Side-chain changes in a minibinder designed against a branched-chain amino acid transport ATP-binding protein

The target, from Pseudomonadota, has the sequence: MSPLLLEVRDVIAGYRPDLPILHGVSLHVGTAEMVTVIGPNGAGKSTLVKAIAGLVPISAGSVAVEGTEVTNLLTHKLATASIAYVPQTANVFTSLTIDENLKLGASTLSKADAGRRIAKAYEDFPALTQYRGQKAKVLSGGQRQMLAVARALLTEPRLLMLDEPSAGLSPLMVSEVFSRLKTLIATGVSILMVEQNVKAALAISDRTYVLAEGRNRIDGDSAKLAGDTEVAAIYLGAGGRKR

The starting binder, of 69 residues, has the sequence: MDKEMAKEILKEIKSINLDDFTAQELKQLIKFFSDYAKENGIKVKVGSDNRPEELKKIIKELRKKYLNQ

Computed backbone of the complex, before any changes:
Amino acid sequence: MSPLLLEVRDVIAGYRPDLPILHGVSLHVGTAEMVTVIGPNGAGKSTLVKAIAGLVPISAGSVAVEGTEVTNLLTHKLATASIAYVPQTANVFTSLTIDENLKLGASTLSKADAGRRIAKAYEDFPALTQYRGQKAKVLSGGQRQMLAVARALLTEPRLLMLDEPSAGLSPLMVSEVFSRLKTLIATGVSILMVEQNVKAALAISDRTYVLAEGRNRIDGDSAKLAGDTEVAAIYLGAGGRKR
Amino acid sequence: MDKEMAKEILKEIKSINLDDFTAQELKQLIKFFSDYAKENGIKVKVGSDNRPEELKKIIKELRKKYLNQ
Repeated sequence: MSPLLLEVRDVIAGYRPDLPILHGVSLHVGTAEMVTVIGPNGAGKSTLVKAIAGLVPISAGSVAVEGTEVTNLLTHKLATASIAYVPQTANVFTSLTIDENLKLGASTLSKADAGRRIAKAYEDFPALTQYRGQKAKVLSGGQRQMLAVARALLTEPRLLMLDEPSAGLSPLMVSEVFSRLKTLIATGVSILMVEQNVKAALAISDRTYVLAEGRNRIDGDSAKLAGDTEVAAIYLGAGGRKR
Repeated sequence: MDKEMAKEILKEIKSINLDDFTAQELKQLIKFFSDYAKENGIKVKVGSDNRPEELKKIIKELRKKYLNQ
């Protein structure tokens, strides 16, 4: 098992302390590891990554990055932890060009560092290069997702968290986004990804956690979970209740 | 950072939920606006240990001044 980069222990969280959405969720992410969280709608997947990112209050439990507790975060501890978060609706500015969106993500860096990192972003995401002068509103959803990821990487995070990056994408675009994410793992970045697309998530990731009703249900090696009938049953039960 | 870029961002931000922005992303926005804010008489303290709620107040003030002036 890789050394731990992220450790989440028994987290209880929600937008209101009297109405928790997470009911004691635990997971860990190792260095250069891709971990997914799957589960039916309402399982708390987005709330979990938002709680780790400091966007949702944690009423009990803890979050640590490289052994340093970052629970309920003061801004300086989050910045020190080098976590980047990409929400499901990519937060790119559609009225700005691709190049301008990248410059925004580098705005706290020196001019020299910003220049080098933007150049590397175009090398790592070459599809963006041909559109650099065009406004982001012309991009497809998959291209906007790639822009959001490229921009988030300009701060050189240790952990990249993504909220359903495949949502609304064609199978071809899902493959392209996931292939890019796998390349990032090879550079040493760790990824925590929440996904609705179970088959694709299990195929791309090293380990998977299945969340339901704000709780851990099952976890393990993604390859072993791909054939697991208990995973399918969790989704079938949730789908039956949504009739 | 171009003044026209700052105006376009401020226009778009009124339709964006700032609660989805991390403190780092809010700092990036505020830093990006620094010349525009200075020219409009808004004092911006970027780089201190501001909480997300304080950073959101700065962004809302910038947006209000742009829209009301």

The site comprises a target loop bearing Phe93 to Leu96, the following helix with Glu100, Leu104 and Gly105, and a further loop with Ser107 and Thr108. The binder meets it mainly through its first two helices and the loop joining them. All structures and outcomes here are computational predictions, untested by experiment. Each trial is compared with the best design so far, called the parent sequence.

Trial 1. Asp20→Tyr/Gln28→Arg leaves the predicted hold on the target far looser than that of the parent sequence. Previously, the binder's loop residue Asp20 forms a salt bridge with target Lys50, while Gln28, in helix 2, lies against target Gly105 and hydrogen-bonds to its backbone. The variant cannot be placed reliably, and either change could be responsible.

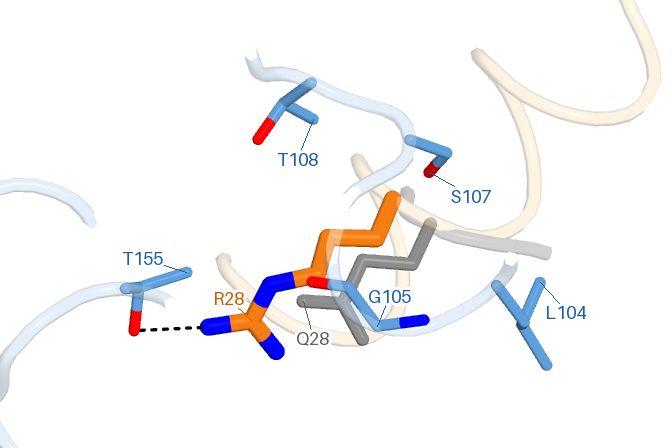
Gln28→Arg near target Leu104, Gly105 and Ser107, with the old side chain gray, the new one orange and target residues blue. These views use one predicted model apiece and draw its polar contacts as dashes; a bond that most other predictions lack is treated as absent in the text.

Trial 2. Predicted affinity after Phe21→Tyr/Asn50→Ser stands about level with that of the parent sequence, which is retained. Both positions lie in binder loops. Tyrosine preserves the aromatic contact with target Phe93 but loses that with Asn91. Ser50 only grazes target His76, where asparagine has no lasting partner. The added ring hydroxyl seems tolerated.

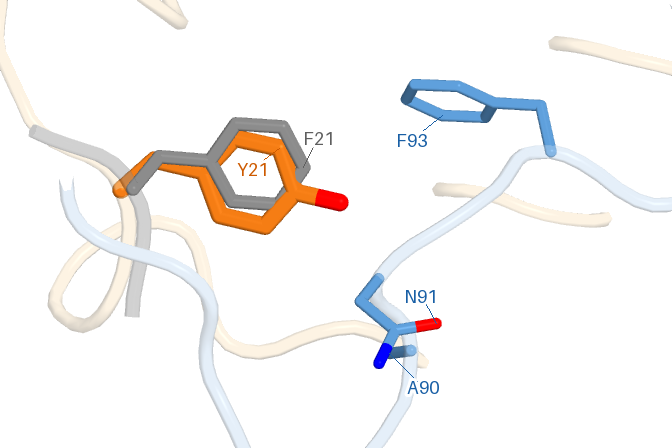
Phe21→Tyr beside target Ala90, Asn91 and Phe93.

Trial 3. The binder bearing Glu12→Ser/Lys31→Ala is predicted to stick far worse than the parent sequence. In helix 1, Glu12 rests on target Phe93 and hydrogen-bonds to both backbone and side chains of Thr94 and Ser95; in helix 2, Lys31 lies against target Ser107 and Thr108. No dependable arrangement survives. The shorter replacements probably cannot reach these partners, although their separate effects are unknown.

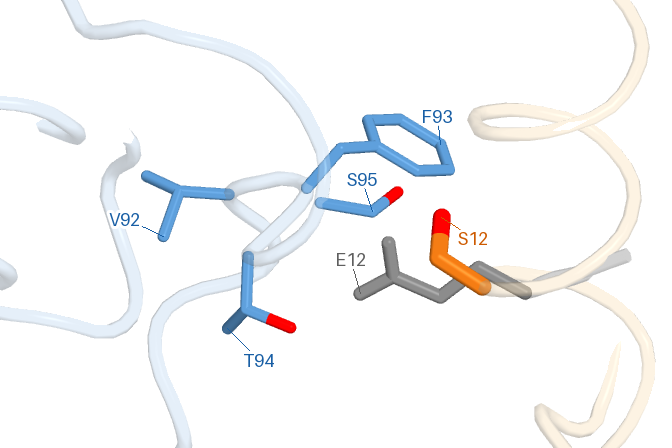
Glu12→Ser, overlaid on the earlier pose, with target Phe93, Thr94 and Ser95.

Trial 4. The model suggests that Glu8→Lys leaves affinity higher than before, and the variant becomes the parent sequence. Glutamate at this helix 1 position merely brushes target Ser95 and Leu96, whereas lysine settles against both. Its long aliphatic stem plausibly suits the leucine, and a positive charge should be more welcome near target Glu100.

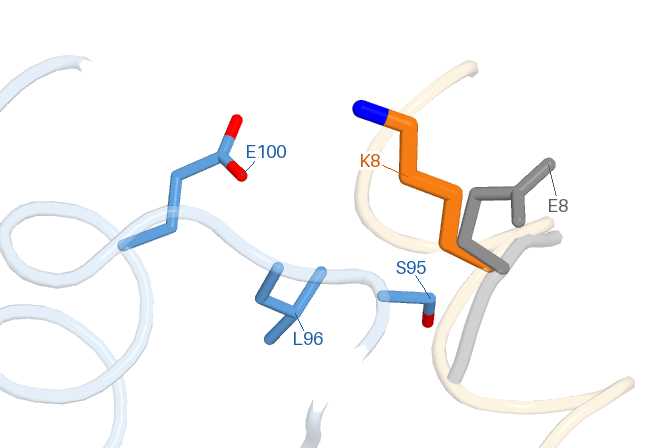
Glu8→Lys with target Ser95, Leu96 and Glu100.

Trial 5. Put simply, Gln28→Leu makes the modelled binder stick much less tightly. Leucine still touches target Gly105, keeps the main-chain hydrogen bond to Ser107 and adds contact with Thr108. It cannot, however, hydrogen-bond to the Gly105 backbone as glutamine does. Nonpolar contact apparently fails to compensate, even with a new salt bridge from binder Lys8 to target Glu100.

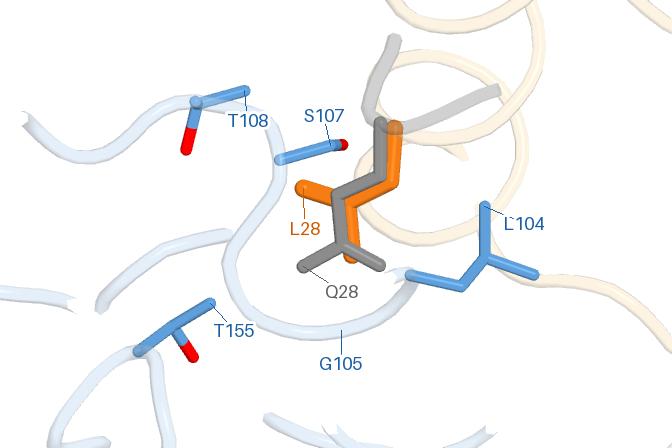
Gln28→Leu among target Gly105, Ser107 and Thr108.

Trial 6. Ile13→Phe appears detrimental to predicted binding. Isoleucine, in helix 1, lies against target Phe93, but phenylalanine makes no persistent contact with the target. The larger, rigid ring may not fit the space that the branched side chain occupies.

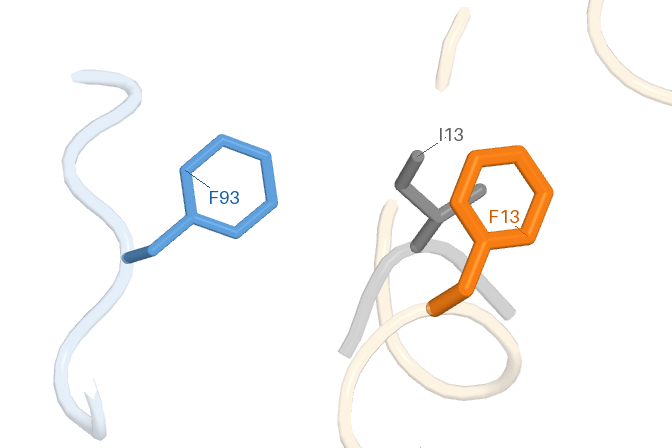
Ile13→Phe and target Phe93.

Trial 7. Arg51→Ser leaves the computed hold essentially as it was, and the parent sequence stands. Arginine, in helix 3, hydrogen-bonds to the backbone of target Asn72, while serine has no regular partner. This peripheral bond seems to contribute little, though a new contact between binder Ala23 and target Thr75 could offset its loss.

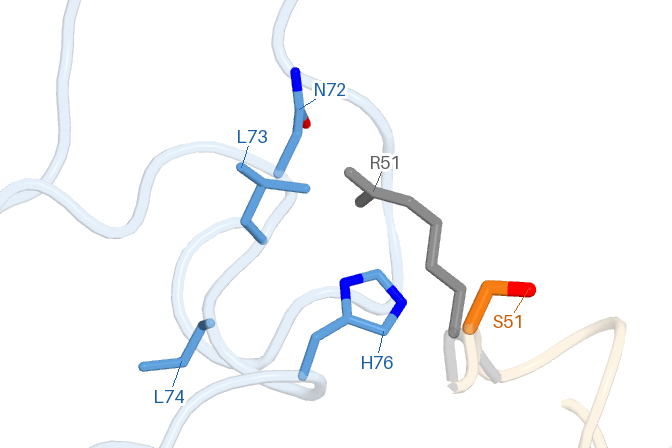
Arg51→Ser near target Asn72, Leu74 and His76.

Trial 8. Predicted affinity after Thr22→Arg falls below that of the parent sequence. The compact loop threonine sits against target Tyr85, whereas arginine only skims Ala90. The binder shifts, and its Ile16 loses target Phe93, while its Glu25 gains a salt bridge with target Arg151. A long, charged side chain probably disturbs the seating of this loop.

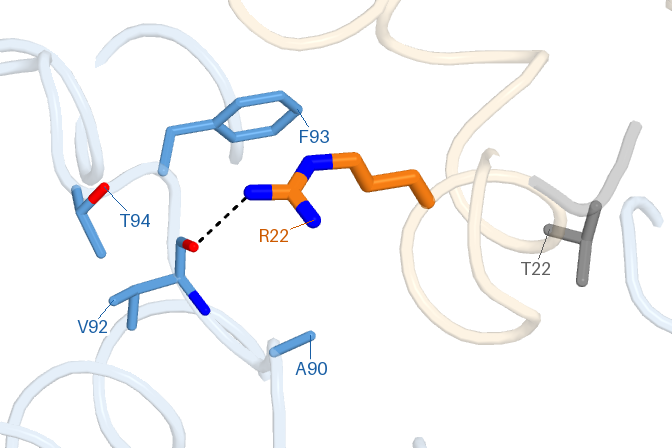
Thr22→Arg, with the old binder overlaid on the new pose, near target Ala90, Val92 and Phe93.

Trial 9. The binder bearing Gln24→Met/Lys27→Ala is expected to stick better than the parent sequence, and replaces it. Both changes lie in helix 2. Gln24 only grazes target Thr108 and Thr155, whereas methionine nestles against Ala79 and Thr155; position 27 remains marginal to Thr108. A flexible nonpolar chain plausibly suits these methyl-bearing residues, but neither change is tested alone. Elsewhere, binder Met5 gains target Leu104, Lys8 pairs with target Glu100 and Thr22 reaches target Leu55, while Asp20 loses its salt bridge.

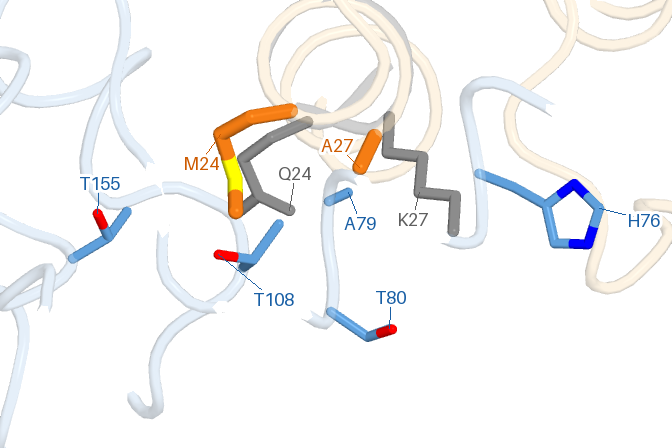
Gln24→Met/Lys27→Ala with target Ala79, Thr108 and Thr155.

Trial 10. The model suggests that Met5→Asn leaves affinity far lower than before. Methionine, early in helix 1, spans target Leu96, Glu100 and Leu104, and with asparagine no credible binding geometry emerges. A short polar amide is presumably a poor cover for the leucines.

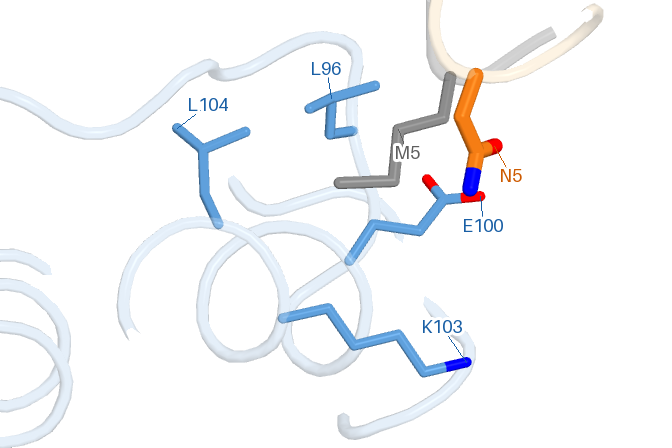
Met5→Asn facing target Leu96, Glu100 and Leu104.

Trial 11. In the prediction, Ala23→Asn/Glu25→Gln makes the binder stick less tightly. At the start of helix 2, Ala23 fits against target Ala79, whereas asparagine only brushes Leu78. Gln25 gains a hydrogen bond to target Asn91 but lacks the negative charge that Glu25 holds near Arg151. Either the lost packing or the lost charge might outweigh the new bond.

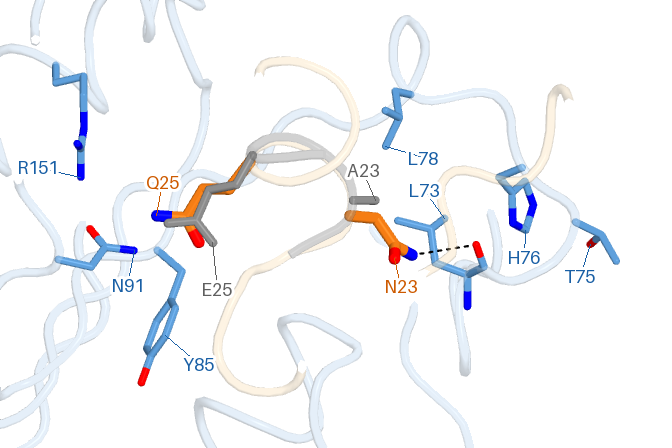
Ala23→Asn/Glu25→Gln with target Leu78, Asn91 and Arg151.

Trial 12. Leu26→Asn/Asn50→Asp appears severely detrimental to modelled binding. Leu26, in helix 2, has no stable target contact, and its replacement just reaches target Thr75 and His76; Asp50 loses the light contacts of asparagine there. The binder moves, separating its Lys8 from target Ser95 and its Lys31 from target Ser107. Leucine may support the binder's own fold, but the added charge at position 50 could also matter.

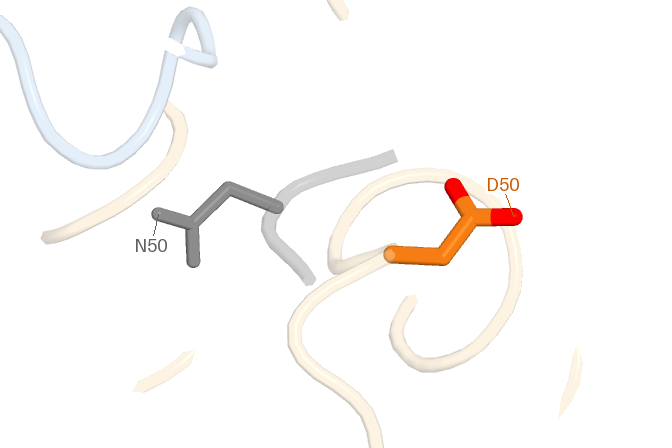
Asn50→Asp, with the old binder overlaid on the new pose and no target residue near enough to be drawn.

Trial 13. Gln28→Ser leaves the predicted hold much looser than that of the parent sequence. Serine hydrogen-bonds to the backbone of target Gly105, but the packing there and the main-chain bond to Ser107 disappear as the binder shifts. Taken with the leucine variant, this suggests that the position needs both the reach and the polar tip of glutamine.

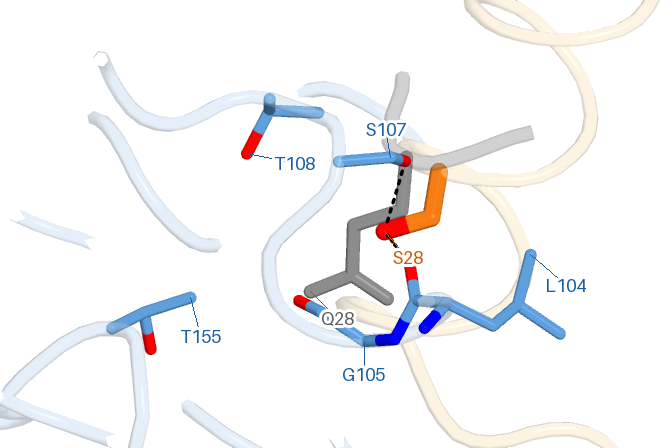
Gln28→Ser beside target Leu104, Gly105 and Ser107.

Trial 14. Computed affinity after Met24→Tyr stands far below that of the parent sequence. Tyrosine abandons target Ala79 and Thr155 for Leu55, Thr75, Tyr85 and Pro87, and hydrogen-bonds to the Tyr85 backbone. These contacts come with a displaced binder, whose Thr22 loses target Leu55 and Tyr85. The ring is probably too bulky for the niche that methionine fills.

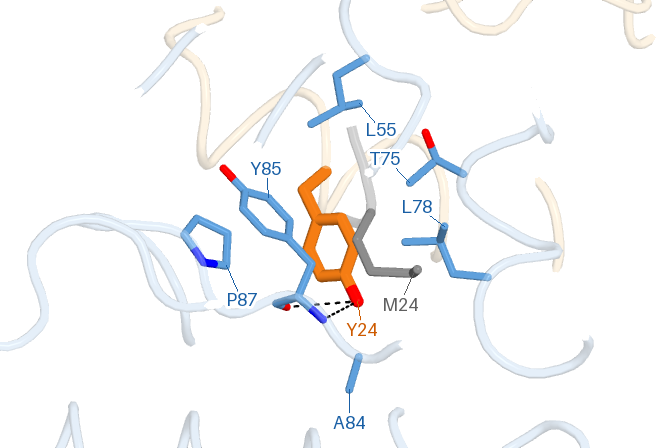
Met24→Tyr, with the old binder overlaid on the new pose, among target Leu55, Thr75, Tyr85 and Pro87.

Trial 15. The binder bearing Ala27→Gly is predicted to stick much worse than the parent sequence. Both residues make only glancing contact with target Thr108, so local contacts do not explain the result. Glycine may destabilize helix 2, which would fit the loss of contact between binder Lys31 and target Ser107, and between binder Thr22 and target Leu55.

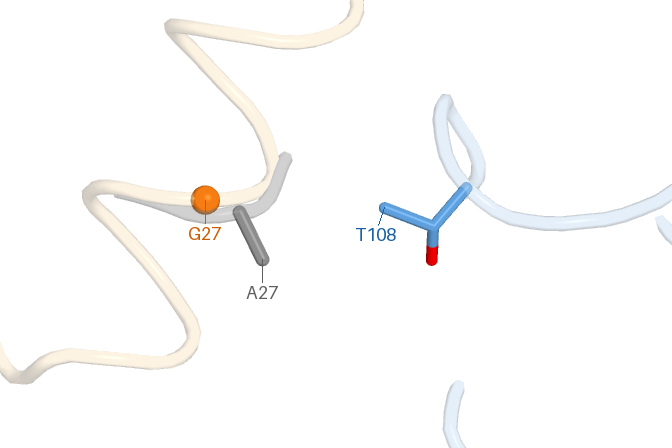
Ala27→Gly and target Thr108.

Trial 16. The model suggests that Phe21→Met/Gln28→Glu leaves affinity far lower than before. Met21 retains only a trace of the contact with target Phe93. Glu28 loses target Gly105 and Ser107, and merely skims Phe93, Leu104 and Arg151 in an altered pose. A carboxylate cannot donate a hydrogen bond to a backbone carbonyl as an amide can, which offers one explanation, although the methionine may contribute.

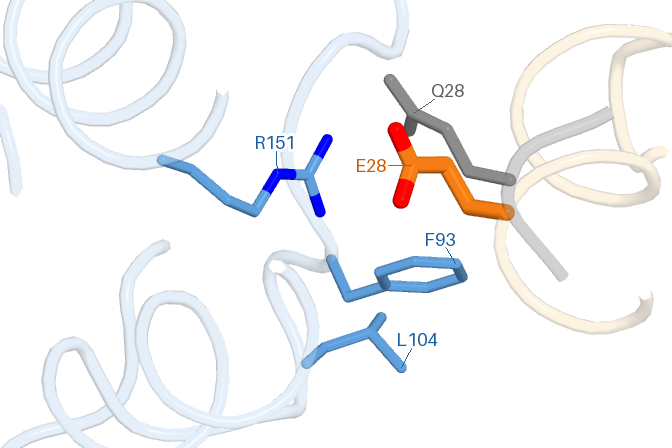
Gln28→Glu, with the old binder overlaid on the new pose, near target Phe93, Leu104 and Arg151.

Trial 17. Put simply, Ala23→Met/Asn50→Ile makes the modelled binder stick far less tightly. Met23 lies on target His76 instead of Ala79, and Ile50 keeps only a faint contact with His76. Both trials that enlarge position 23 lose the Ala79 contact, hinting at limited room, but each includes a second change.

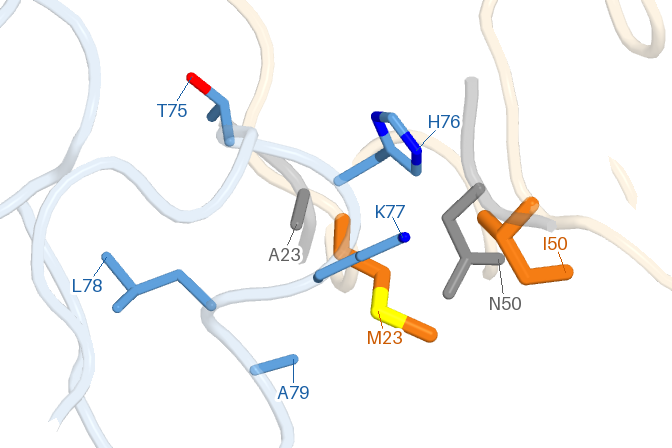
Ala23→Met/Asn50→Ile with target Thr75, His76 and Ala79.

Trial 18. Phe21→Leu/Pro52→Ile appears beneficial to predicted binding, and the variant is carried forward. Leu21 gives up the contact with target Phe93 and only grazes Leu55, while position 52, in helix 3, has no sustained target contact with either residue. The contacts do not account for the gain. Replacing proline might steady the helix, but the changes are not separated.

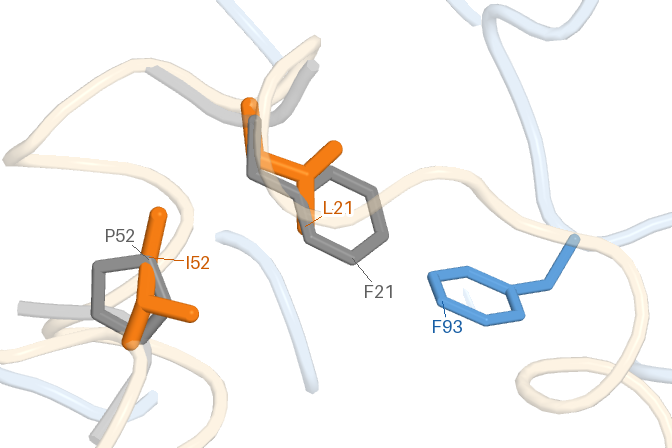
Phe21→Leu/Pro52→Ile, shown with target Phe93.

The best design overall carries Glu8→Lys/Phe21→Leu/Gln24→Met/Lys27→Ala/Pro52→Ile. It is predicted to bind far better than the starting design, through a confidently modelled interface.

Its sequence is: MDKEMAKKILKEIKSINLDDLTAMELAQLIKFFSDYAKENGIKVKVGSDNRIEELKKIIKELRKKYLNQ

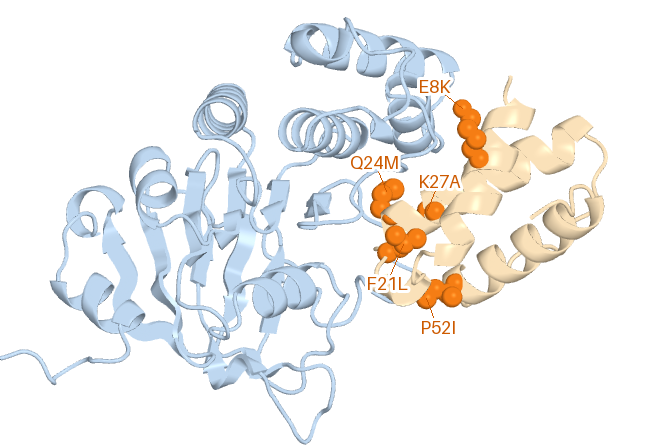
The final complex, with the target pale blue, the binder pale orange and side chains that differ from the start as orange spheres.

The predictions favor a binder that covers target Phe93, Leu96 and Leu104 with nonpolar side chains. Binder Met5 has the clearest support from a single change, with Ile9, Ile16, Leu29 and Phe32 completing this surface. Polar residues border it: Lys8 lies along target Ser95 and Leu96 and pairs with Glu100, and Glu12 hydrogen-bonds to target Thr94 and Ser95. Binder position 28 seems to need a long, neutral amide for the backbone of target Gly105, since no replacement tried preserves predicted affinity. Nearby, binder Lys31 covers target Ser107 and Thr108.

At the start of helix 2, the predictions favor compact residues at binder positions 22 and 23, against target Leu55, Tyr85 and Ala79, and a flexible nonpolar chain at 24, reaching target Ala79, Thr80, Ala81 and Thr155. They argue against a short polar residue at binder position 5, aromatic bulk at 13 or 24, arginine at 22 and glycine at 27. Additional contacts appear to be of little value when they pull the binder out of its established pose.